Scientist: The target is a colicin D domain-containing protein from Haloferacaceae, possibly just one domain of it: MGDRHRNSGASTPEKFKHASDFGVSGSWNKENKQKFKRALIDHITDSDTIVIDGTYHNKPVIHLFNTVTNNNVITSQSGEFISGWALSEDQKKHITTTGDL

The starting nanobody, numbered sequentially like the target, is: QVQLVESGGGLVQAGGSLRLSCAASGRTLSILAMGWFRQAPGKERESVAAINWRVGSTHYADSVKGRFTISRDNSKNTVYLQMNSLKPEDTAVYYCAALLLIFDWDEDWYDYWGQGTQVTVSS

The predicted pose of the binder on its target:
């Protein structure tokens, strides 16, 4: 069994629930996990994506916000993917003024 | 996109030194860490050294501690592996790799890889 822990290697559908905002649809399977990883990497390396230091649920995070698609990717300060989705107008206002979601 | 190009490999006698370079290009501000890996014929690829891009902290395989040094030159977007006191056992293809985003569902952490550079240490 090695390093298998209750949550490692068994990423929940919760992180995947907004994958359609990044152009990935379908079930949480090996193929769609790789498509989602690719879409997220493409998002953060896109020239229109800006870095915003802020919070998410009152915890310090980094927002990687694309000003063209309105998609936001949230990472921990160490670079761990937390969540991402297409922001509403209110969320976009908050993130670009205070950095808080 | 990010591209990685290694250089600096070659043939060297045991006890000698080599310095490998890995030049990164493209959207490099997204890089979190860079690492060196090696693969000898008939063996699995293994981690050699890694450097955190922002903090500069380093990690080394036990087999290379005290002999190899990883470093970064910010002005050239380049990471180096200084290899001293080389042994025949260090003979391998050396690969540079870059980490951009950490996923808890993915065992393969590195997102981009170079094509590799051959290091051959003769006895």
């Amino acid at each position: 069994m090695g390093d298998r822990h209750r949550n490692s290697g068994a990423s929940t559908p919760e992180k995947f629930k907004h994958a359609s905002d990044f152009g990935v649809s379908g079930s949480w399977n090996k193929e769609n996990k790789q498509k989602f990883k690719r879409a997220l990497i493409d998002h953060i390396t896109d020239s229109d994506t800006i870095v915003i230091d802020g919070t998410y649920h009152n915890k310090p995070v980094i927002h990687l916000f694309n000003t063209v698609t309105n998609n936001n990717v949230i990472t921990s300060q160490s670079g761990e993917f937390i969540s991402g989705w297409a922001l509403s107008e209110d969320q976009k206002k908050h993130i670009t003024t205070t950095g808080d979601l | 996109q990010v591209q990685l190009v290694e250089s600096g490999g070659g043939l060297v006698q045991a006890g000698g030194s080599l310095r490998l370079s890995c030049a990164a290009s493209g959207r490099t501000l997204s890089i979190l860490a860079m690492g060196w890996f090696r693969q000898a014929p008939g063996k699995e690829r293994e981690s050699v050294a890694a450097i955190n891009w922002r903090v500069g902290s380093t990690h080394y395989a036990d087999s290379v501690k005290g002999r190899f040094t990883i470093s970064r030159d910010n002005s050239k977007n380049t990471v180096y592996l200084q290899m001293n006191s080389l042994k025949p056992e260090d003979t391998a293809v050396y690969y540079c790799a870059a980490l951009l985003l950490i996923f808890d569902w993915d065992e393969d952490w590195y997102d981009y890889w170079g094509q590799g550079t051959q290091v051959t240490v003769s006895s």

Colleague: Every structure and every effect on binding here comes from computation rather than experiment.

Scientist: The binder's R54, in CDR2, just grazes target Q77. Does R54I weaken binding?

Colleague: No, predicted binding looks unaffected. The isoleucine finds no lasting contact, and the arginine probably contributes too little to be missed. The starting design remains the incumbent, the best so far.

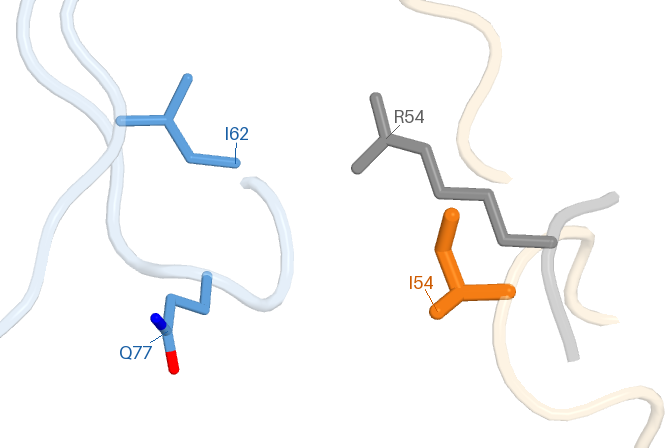
R54I near target I62 and Q77, with the old side chain gray, the new one orange and target residues blue. These views use one predicted model apiece and draw its polar contacts as dashes; the description keeps to bonds found in a majority of the models.

Scientist: In CDR3, L100 lightly touches target I41, I44 and T45. Does L100A favour binding or disfavour it?

Colleague: It disfavours it in the prediction, so leucine stays. The mutant has no reliable pose to inspect, but alanine may be too small to cover that largely hydrophobic stretch of helix or to support the binder's loop.

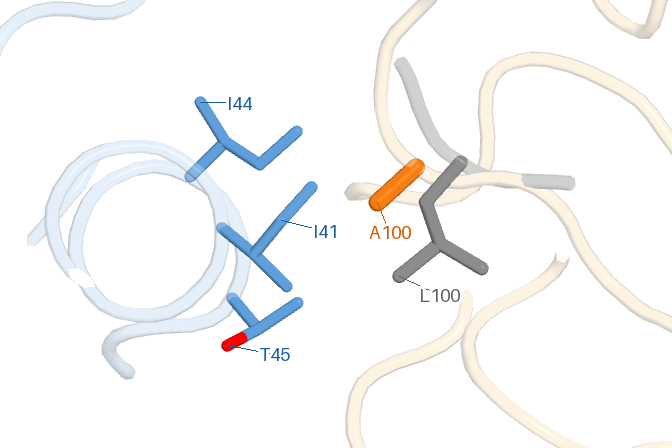
L100A with target I41, I44 and T45.

Scientist: Next door, L101 packs against target I41, I44, T75 and F81. I102 lies against target G79 and E80, with backbone hydrogen bonds to G79 and F81. I'm worried L100I+L101R+I102F might wreck binding. Should I be?

Colleague: Yes, binding is predicted to worsen sharply, and no convincing pose emerges. Arginine at 101 would push a charge into a hydrophobic patch, which is one plausible cause, but the three mutations can't be separated here. None is kept.

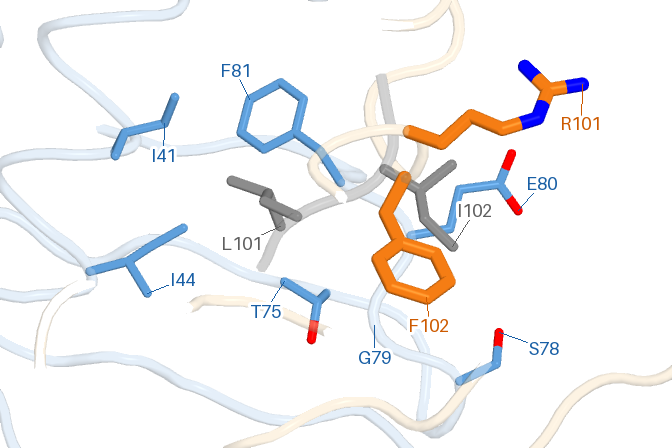
L101R and I102F with target I41, I44, T75 and S78 through F81.

Scientist: L29, in CDR1, has no steady contact with the target. Would L29D hurt how this binder sticks?

Colleague: No, it should help, according to the prediction, and this mutant becomes the incumbent. The aspartate only brushes target V51, which hardly explains the gain. It may suit the shape or solvent exposure of CDR1 better than leucine.

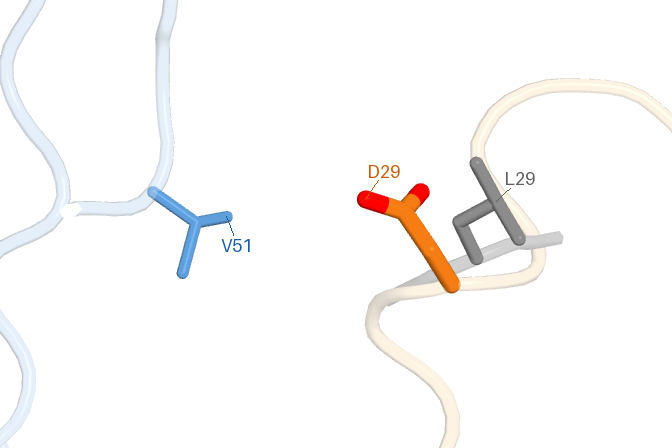
L29D with target V51.

Scientist: Back to I102, on the target's G79 to F81 loop. Would you expect I102F alone to loosen the binder's hold?

Colleague: Yes, the modelled hold loosens greatly, and isoleucine stays. There is no trustworthy pose to show why. Perhaps the binder, as it stands, can't seat a ring there while keeping its backbone paired with that loop.

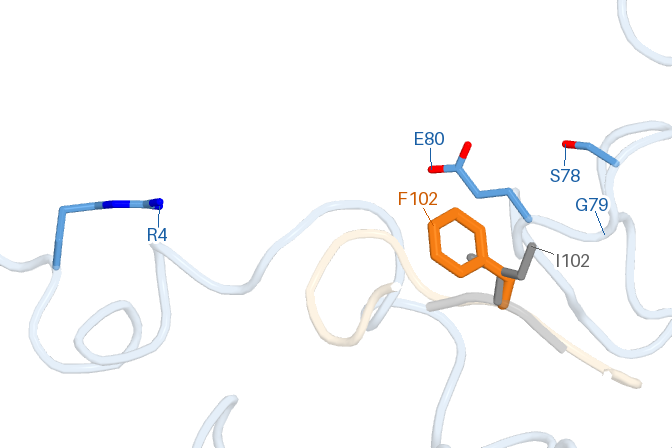
I102F with target R4, S78, G79 and E80.

Scientist: The binder's D111 forms a salt bridge with target K37 and rests against I41. Does D111A weaken binding?

Colleague: Yes, it is predicted to, by a lot, so the incumbent stands. The complex no longer settles into a dependable pose. Alanine can't pair with lysine, which suggests that this salt bridge helps anchor CDR3 on the target's helix.

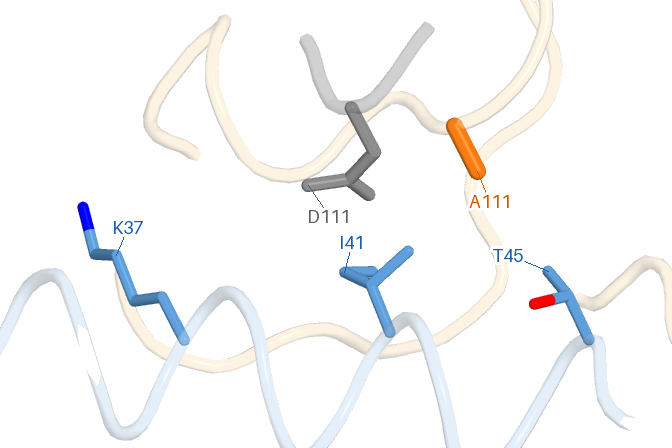
D111A with target K37, I41 and T45.

Scientist: Suppose the side chain lying on target G79 and E80 is small and polar instead. Does I102S favour binding or disfavour it?

Colleague: The prediction disfavours it strongly, and it is dropped. Serine keeps the backbone pairing and adds hydrogen bonds to the backbone of target G79 and E80, but the packing is gone. Binder D104 also ends up near the like-charged target E80, while binder R54 moves to target D53 and I62. Hydrogen bonds apparently can't replace nonpolar cover on this loop.

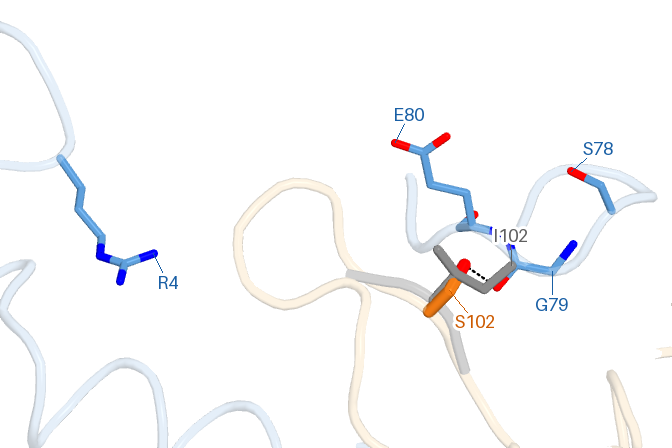
I102S with target R4, S78, G79 and E80.

Scientist: L99, early in CDR3, makes no lasting target contact. I'm worried L99E might wreck binding. Should I be?

Colleague: Yes, binding is predicted to worsen, though not drastically, and leucine stays. The glutamate finds no partner either. Binder L101 loses its packing on target I41, while binder W105 gains some on K37, so the charge may act indirectly by rearranging CDR3.

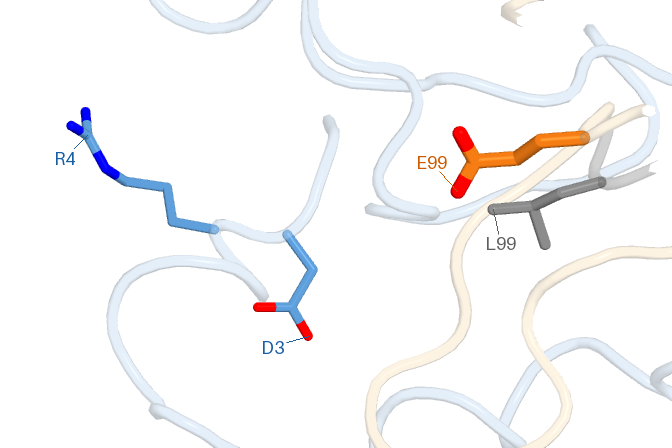
L99E with target D3 and R4.

Scientist: S30, in CDR1, only grazes target I44, and Y110, in CDR3, has no steady contact. Would S30L+Y110F hurt how the binder sticks?

Colleague: No, it is predicted to help, and both mutations enter the incumbent. L30 now packs against target I44, while F110 stays off the target. A hydrophobic side chain reaching a hydrophobic surface is the likelier explanation, though neither mutation is tested alone.

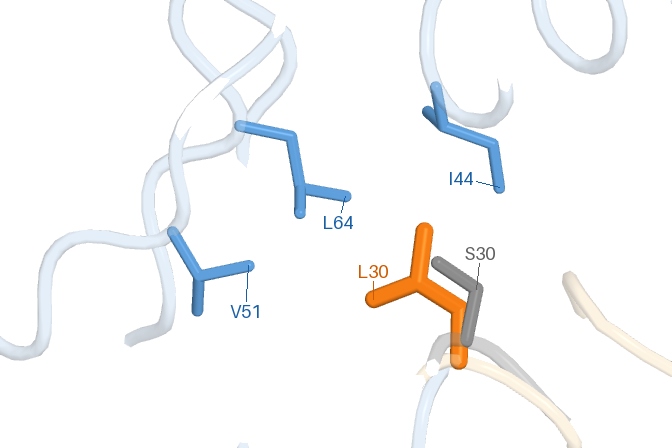
S30L with target I44, V51 and L64.

Scientist: Binder F103 packs against target K37, L40, I41 and F81, and W105 against K15, W28, K33, F36 and F81. D111 still pairs with K37. Would you expect F103L+W105P+D111Y to loosen the hold?

Colleague: Yes, the computed hold is far looser, so all three are discarded. L103 still packs in that region, but P105 loses the target, and Y111 touches I41 without a salt bridge. The pose shifts, and binder Q1 and R27 lose contacts around target T45. Removing aromatic packing and a charge pair together probably costs too much.

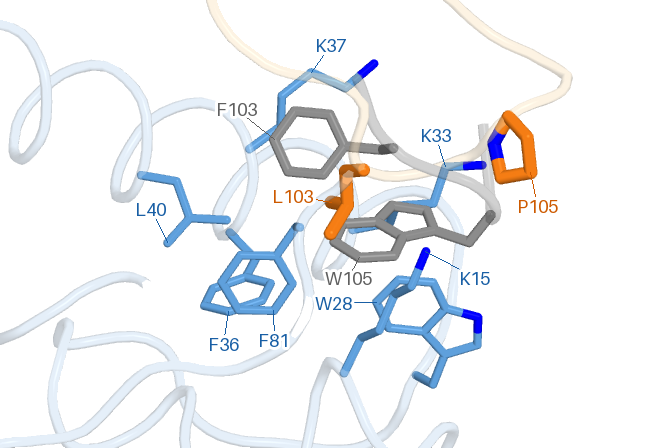
F103L and W105P with target K15, W28, K33, F36, K37, L40 and F81.

Scientist: In the incumbent, D106 of CDR3 makes only glancing contact with target K37. Does D106P weaken binding?

Colleague: No, it strengthens predicted binding and is carried forward. Proline makes no steady contact itself, but its neighbours rearrange. Binder F103 takes over packing on target W28 and K33 from W105, and binder L101 gives up T75 while gaining a backbone hydrogen bond to K37. Proline restricts the backbone, so it may favour a loop shape that fits better.

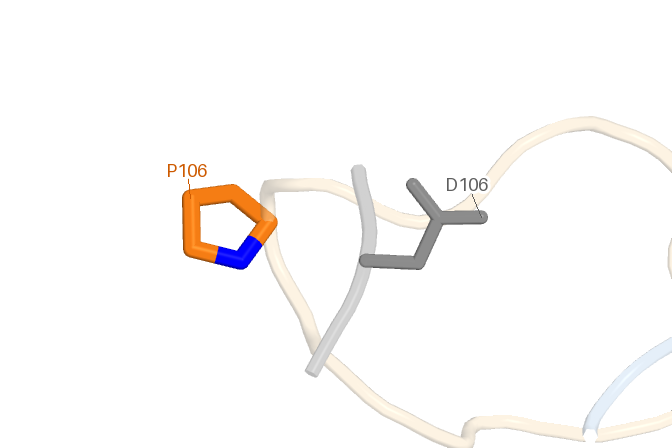
D106P, with the old binder laid onto the new pose and no target residue close enough to draw.

Scientist: L32, in CDR1, rests on target G79, beside I102 on that same target loop. Does L32M+I102F favour binding or disfavour it?

Colleague: It heavily disfavours predicted binding, and the incumbent stays. Locally little looks amiss: M32 reaches target S78 as well as G79, and F102 keeps the packing and backbone pairing. However, binder Q1 and R54 lose their hydrogen bonds to target T45 and Q77. The binder may sit less well overall, though the contacts don't fully explain so large a drop.

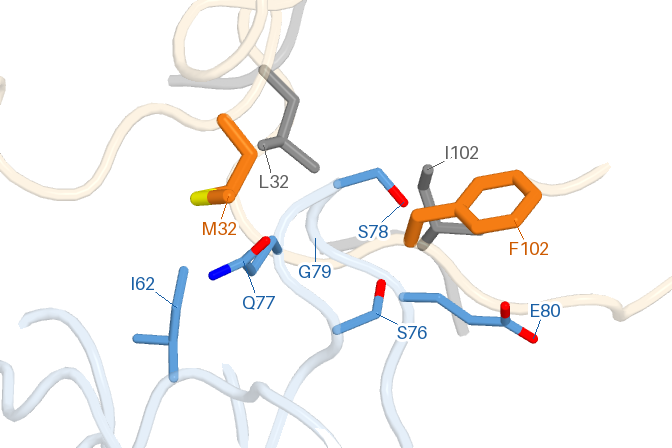
L32M and I102F with target I62 and S76 through E80.

Scientist: V55, in CDR2, has no steady contact, L100 only skims target I41, I44 and T45, and I102 lies on G79 and E80. I'm worried V55T+L100F+I102F might wreck binding. Should I be?

Colleague: No, it is predicted to enhance binding, and this mutant is the new incumbent. F100 packs against target I44 and T45, and F102 extends to S78 with its backbone pairing intact. T55 stays clear of the target. Binder V2 and L30 also gain packing, on T45 and V51 respectively.

Scientist: How does that square with the earlier I102F mutants?

Colleague: Its effect seems to depend on its company. The ring at 100 may seat the binder so that the ring at 102 fits, but no single mutation can be given the credit.

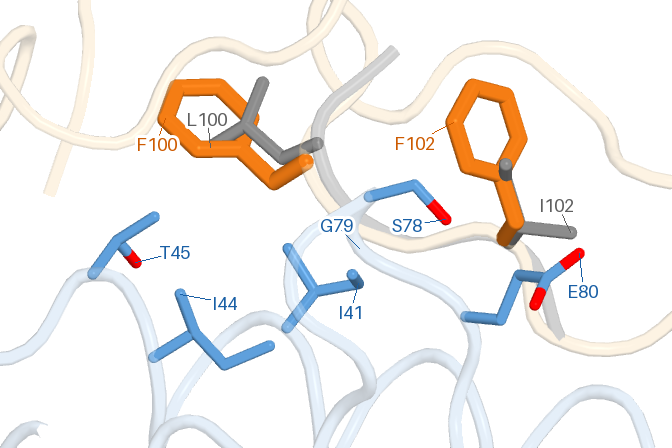
L100F and I102F with target I41, I44, T45, S78, G79 and E80.

Scientist: Binder P106 has no steady contact, and E107 brushes the target's G2 to H5 stretch. Would P106V+E107L hurt how it sticks?

Colleague: Yes, it's predicted to hurt badly, and neither is kept. V106 packs on target K37 and L107 makes no lasting contact. Meanwhile, binder D104 and D108 lose their salt bridges to target K33 and K37, and F103 comes off K33. That fits the idea that proline holds the loop in shape, although E107L could share the blame.

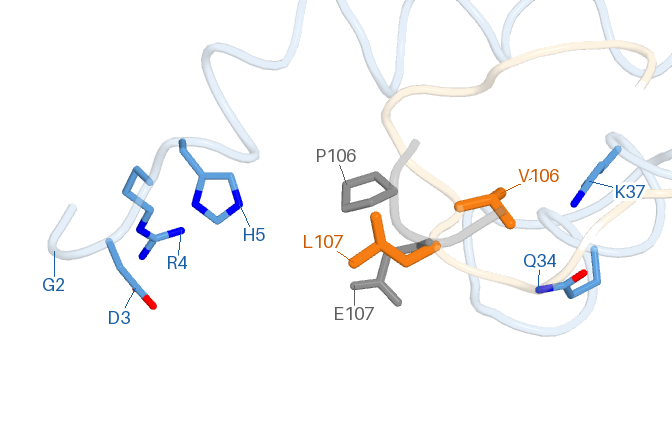
P106V and E107L with target G2 through H5, Q34 and K37.

Scientist: Binder R27 packs on target T45 and hydrogen-bonds to the backbone of D46 and T49, while R54 bonds to the backbone of Q77. F103 nestles among target K33, F36, K37, L40 and F81. Would you expect R27V+R54N+F103Y to loosen the hold?

Colleague: Yes, it loosens greatly in the model, with no credible pose, so the incumbent stands. Valine can't make arginine's side-chain hydrogen bonds, and tyrosine may bury a hydroxyl in a nonpolar pocket. Either could matter. R54 is a weaker suspect, since replacing it earlier changes little.

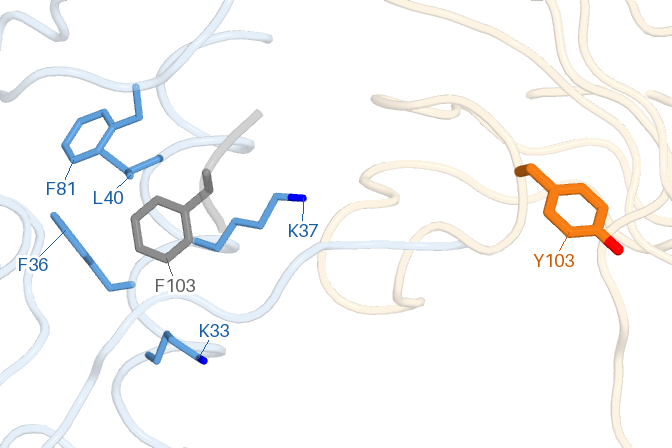
F103Y, with the mutant laid onto the earlier design's pose, among target K33, F36, K37, L40 and F81.

Scientist: Binder L30 now packs against target I44, V51 and L64, P106 stays off the target, and W109 has a backbone hydrogen bond to K37. Does L30S+P106D+W109F weaken binding?

Colleague: Yes, the predicted loss is large, and the mutant is set aside. S30 barely reaches target I44, F109 barely reaches K37, and the pose shifts. D106 forms a salt bridge with K37, but binder F103 loses K33 and F36, and binder D104 swaps K33 for K15, close to the like-charged E80. The new salt bridge apparently can't offset the lost packing and altered loop.

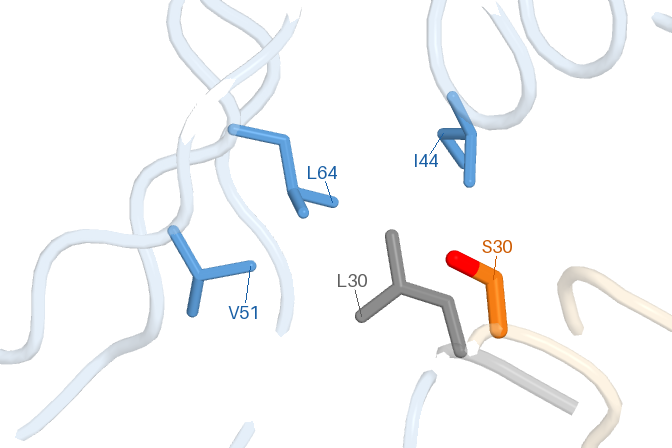
L30S with target I44, V51 and L64.

Scientist: L32 still rests on target G79. Does L32I favour binding or disfavour it?

Colleague: The prediction disfavours it, so leucine stays. Isoleucine packs on the same glycine, and the contacts don't explain the difference. Branching closer to the backbone may fit CDR1 less well.

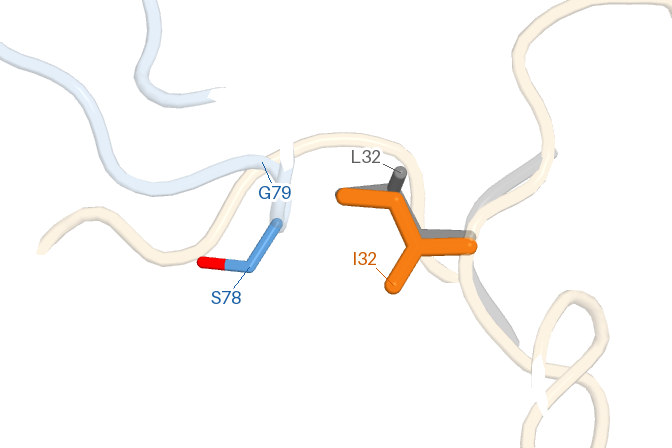
L32I with target S78 and G79.

Scientist: Binder F100 packs on target I44 and T45, F102 covers S78 to E80, and W105 no longer has a steady contact. I'm worried F100M+F102Y+W105H might wreck binding. Should I be?

Colleague: Yes, binding is predicted to worsen severely, and the incumbent is kept. M100 packs on target I41 instead, Y102 adds a hydrogen bond to S78, and H105 stays off the target. Binder V2 loses T45, and D111 loses its backbone bond to target R38. Losing the ring at 100 may unseat the binder, but the mutations aren't isolated.

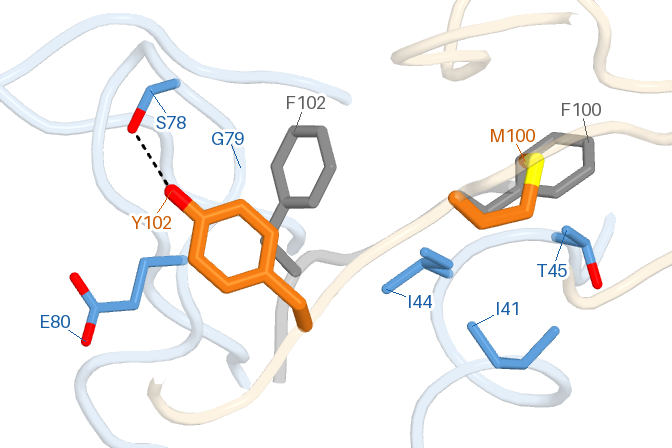
F100M and F102Y with target I41, I44, T45, S78, G79 and E80.

Scientist: Which design comes out best overall?

Colleague: The one carrying L29D+S30L+V55T+L100F+I102F+D106P+Y110F. It is predicted to bind far better than the starting design, with a confidently modelled interface.

Its sequence is: QVQLVESGGGLVQAGGSLRLSCAASGRTDLILAMGWFRQAPGKERESVAAINWRTGSTHYADSVKGRFTISRDNSKNTVYLQMNSLKPEDTAVYYCAALFLFFDWPEDWFDYWGQGTQVTVSS

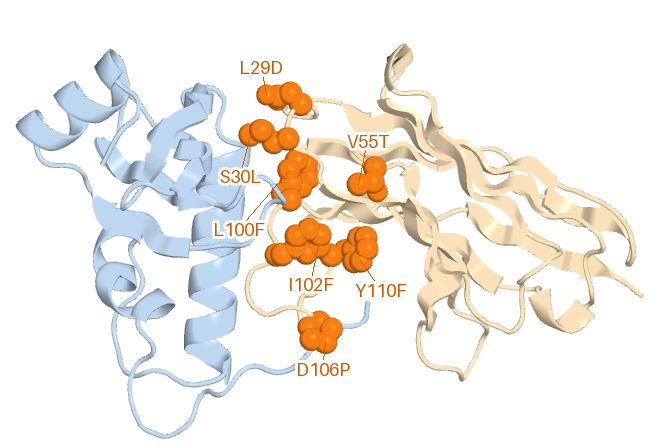
The whole final complex, with the target pale blue, the binder pale orange and side chains that differ from the start as orange spheres.

Scientist: So what does this target want from a binder?

Colleague: The predictions favour hydrophobic cover, mostly from CDR3, along the target's K33 to T45 helix and around F81. Phenylalanine at binder 100 and 103, with leucine at 101, supplies it, and leucine at 30 extends it to target I44, V51 and L64. Binder 102 pairs its backbone with target G79 and F81 and needs a nonpolar side chain. Isoleucine serves, whereas phenylalanine is favoured only alongside F100 and T55.

Around that core, the predictions favour acidic residues facing the target's lysines: binder D111 and D108 at K37, and D104 at K33. Binder R27 holds the target backbone at D46 and T49, and leucine is preferred at 32. Proline at 106 and aspartate at 29 appear to help indirectly.

Avoid shrinking 100 or 102, removing the charge at 111, or adding one at 99 and probably 101. An extra hydrogen bond or salt bridge is not expected to pay for lost packing or a disturbed CDR3.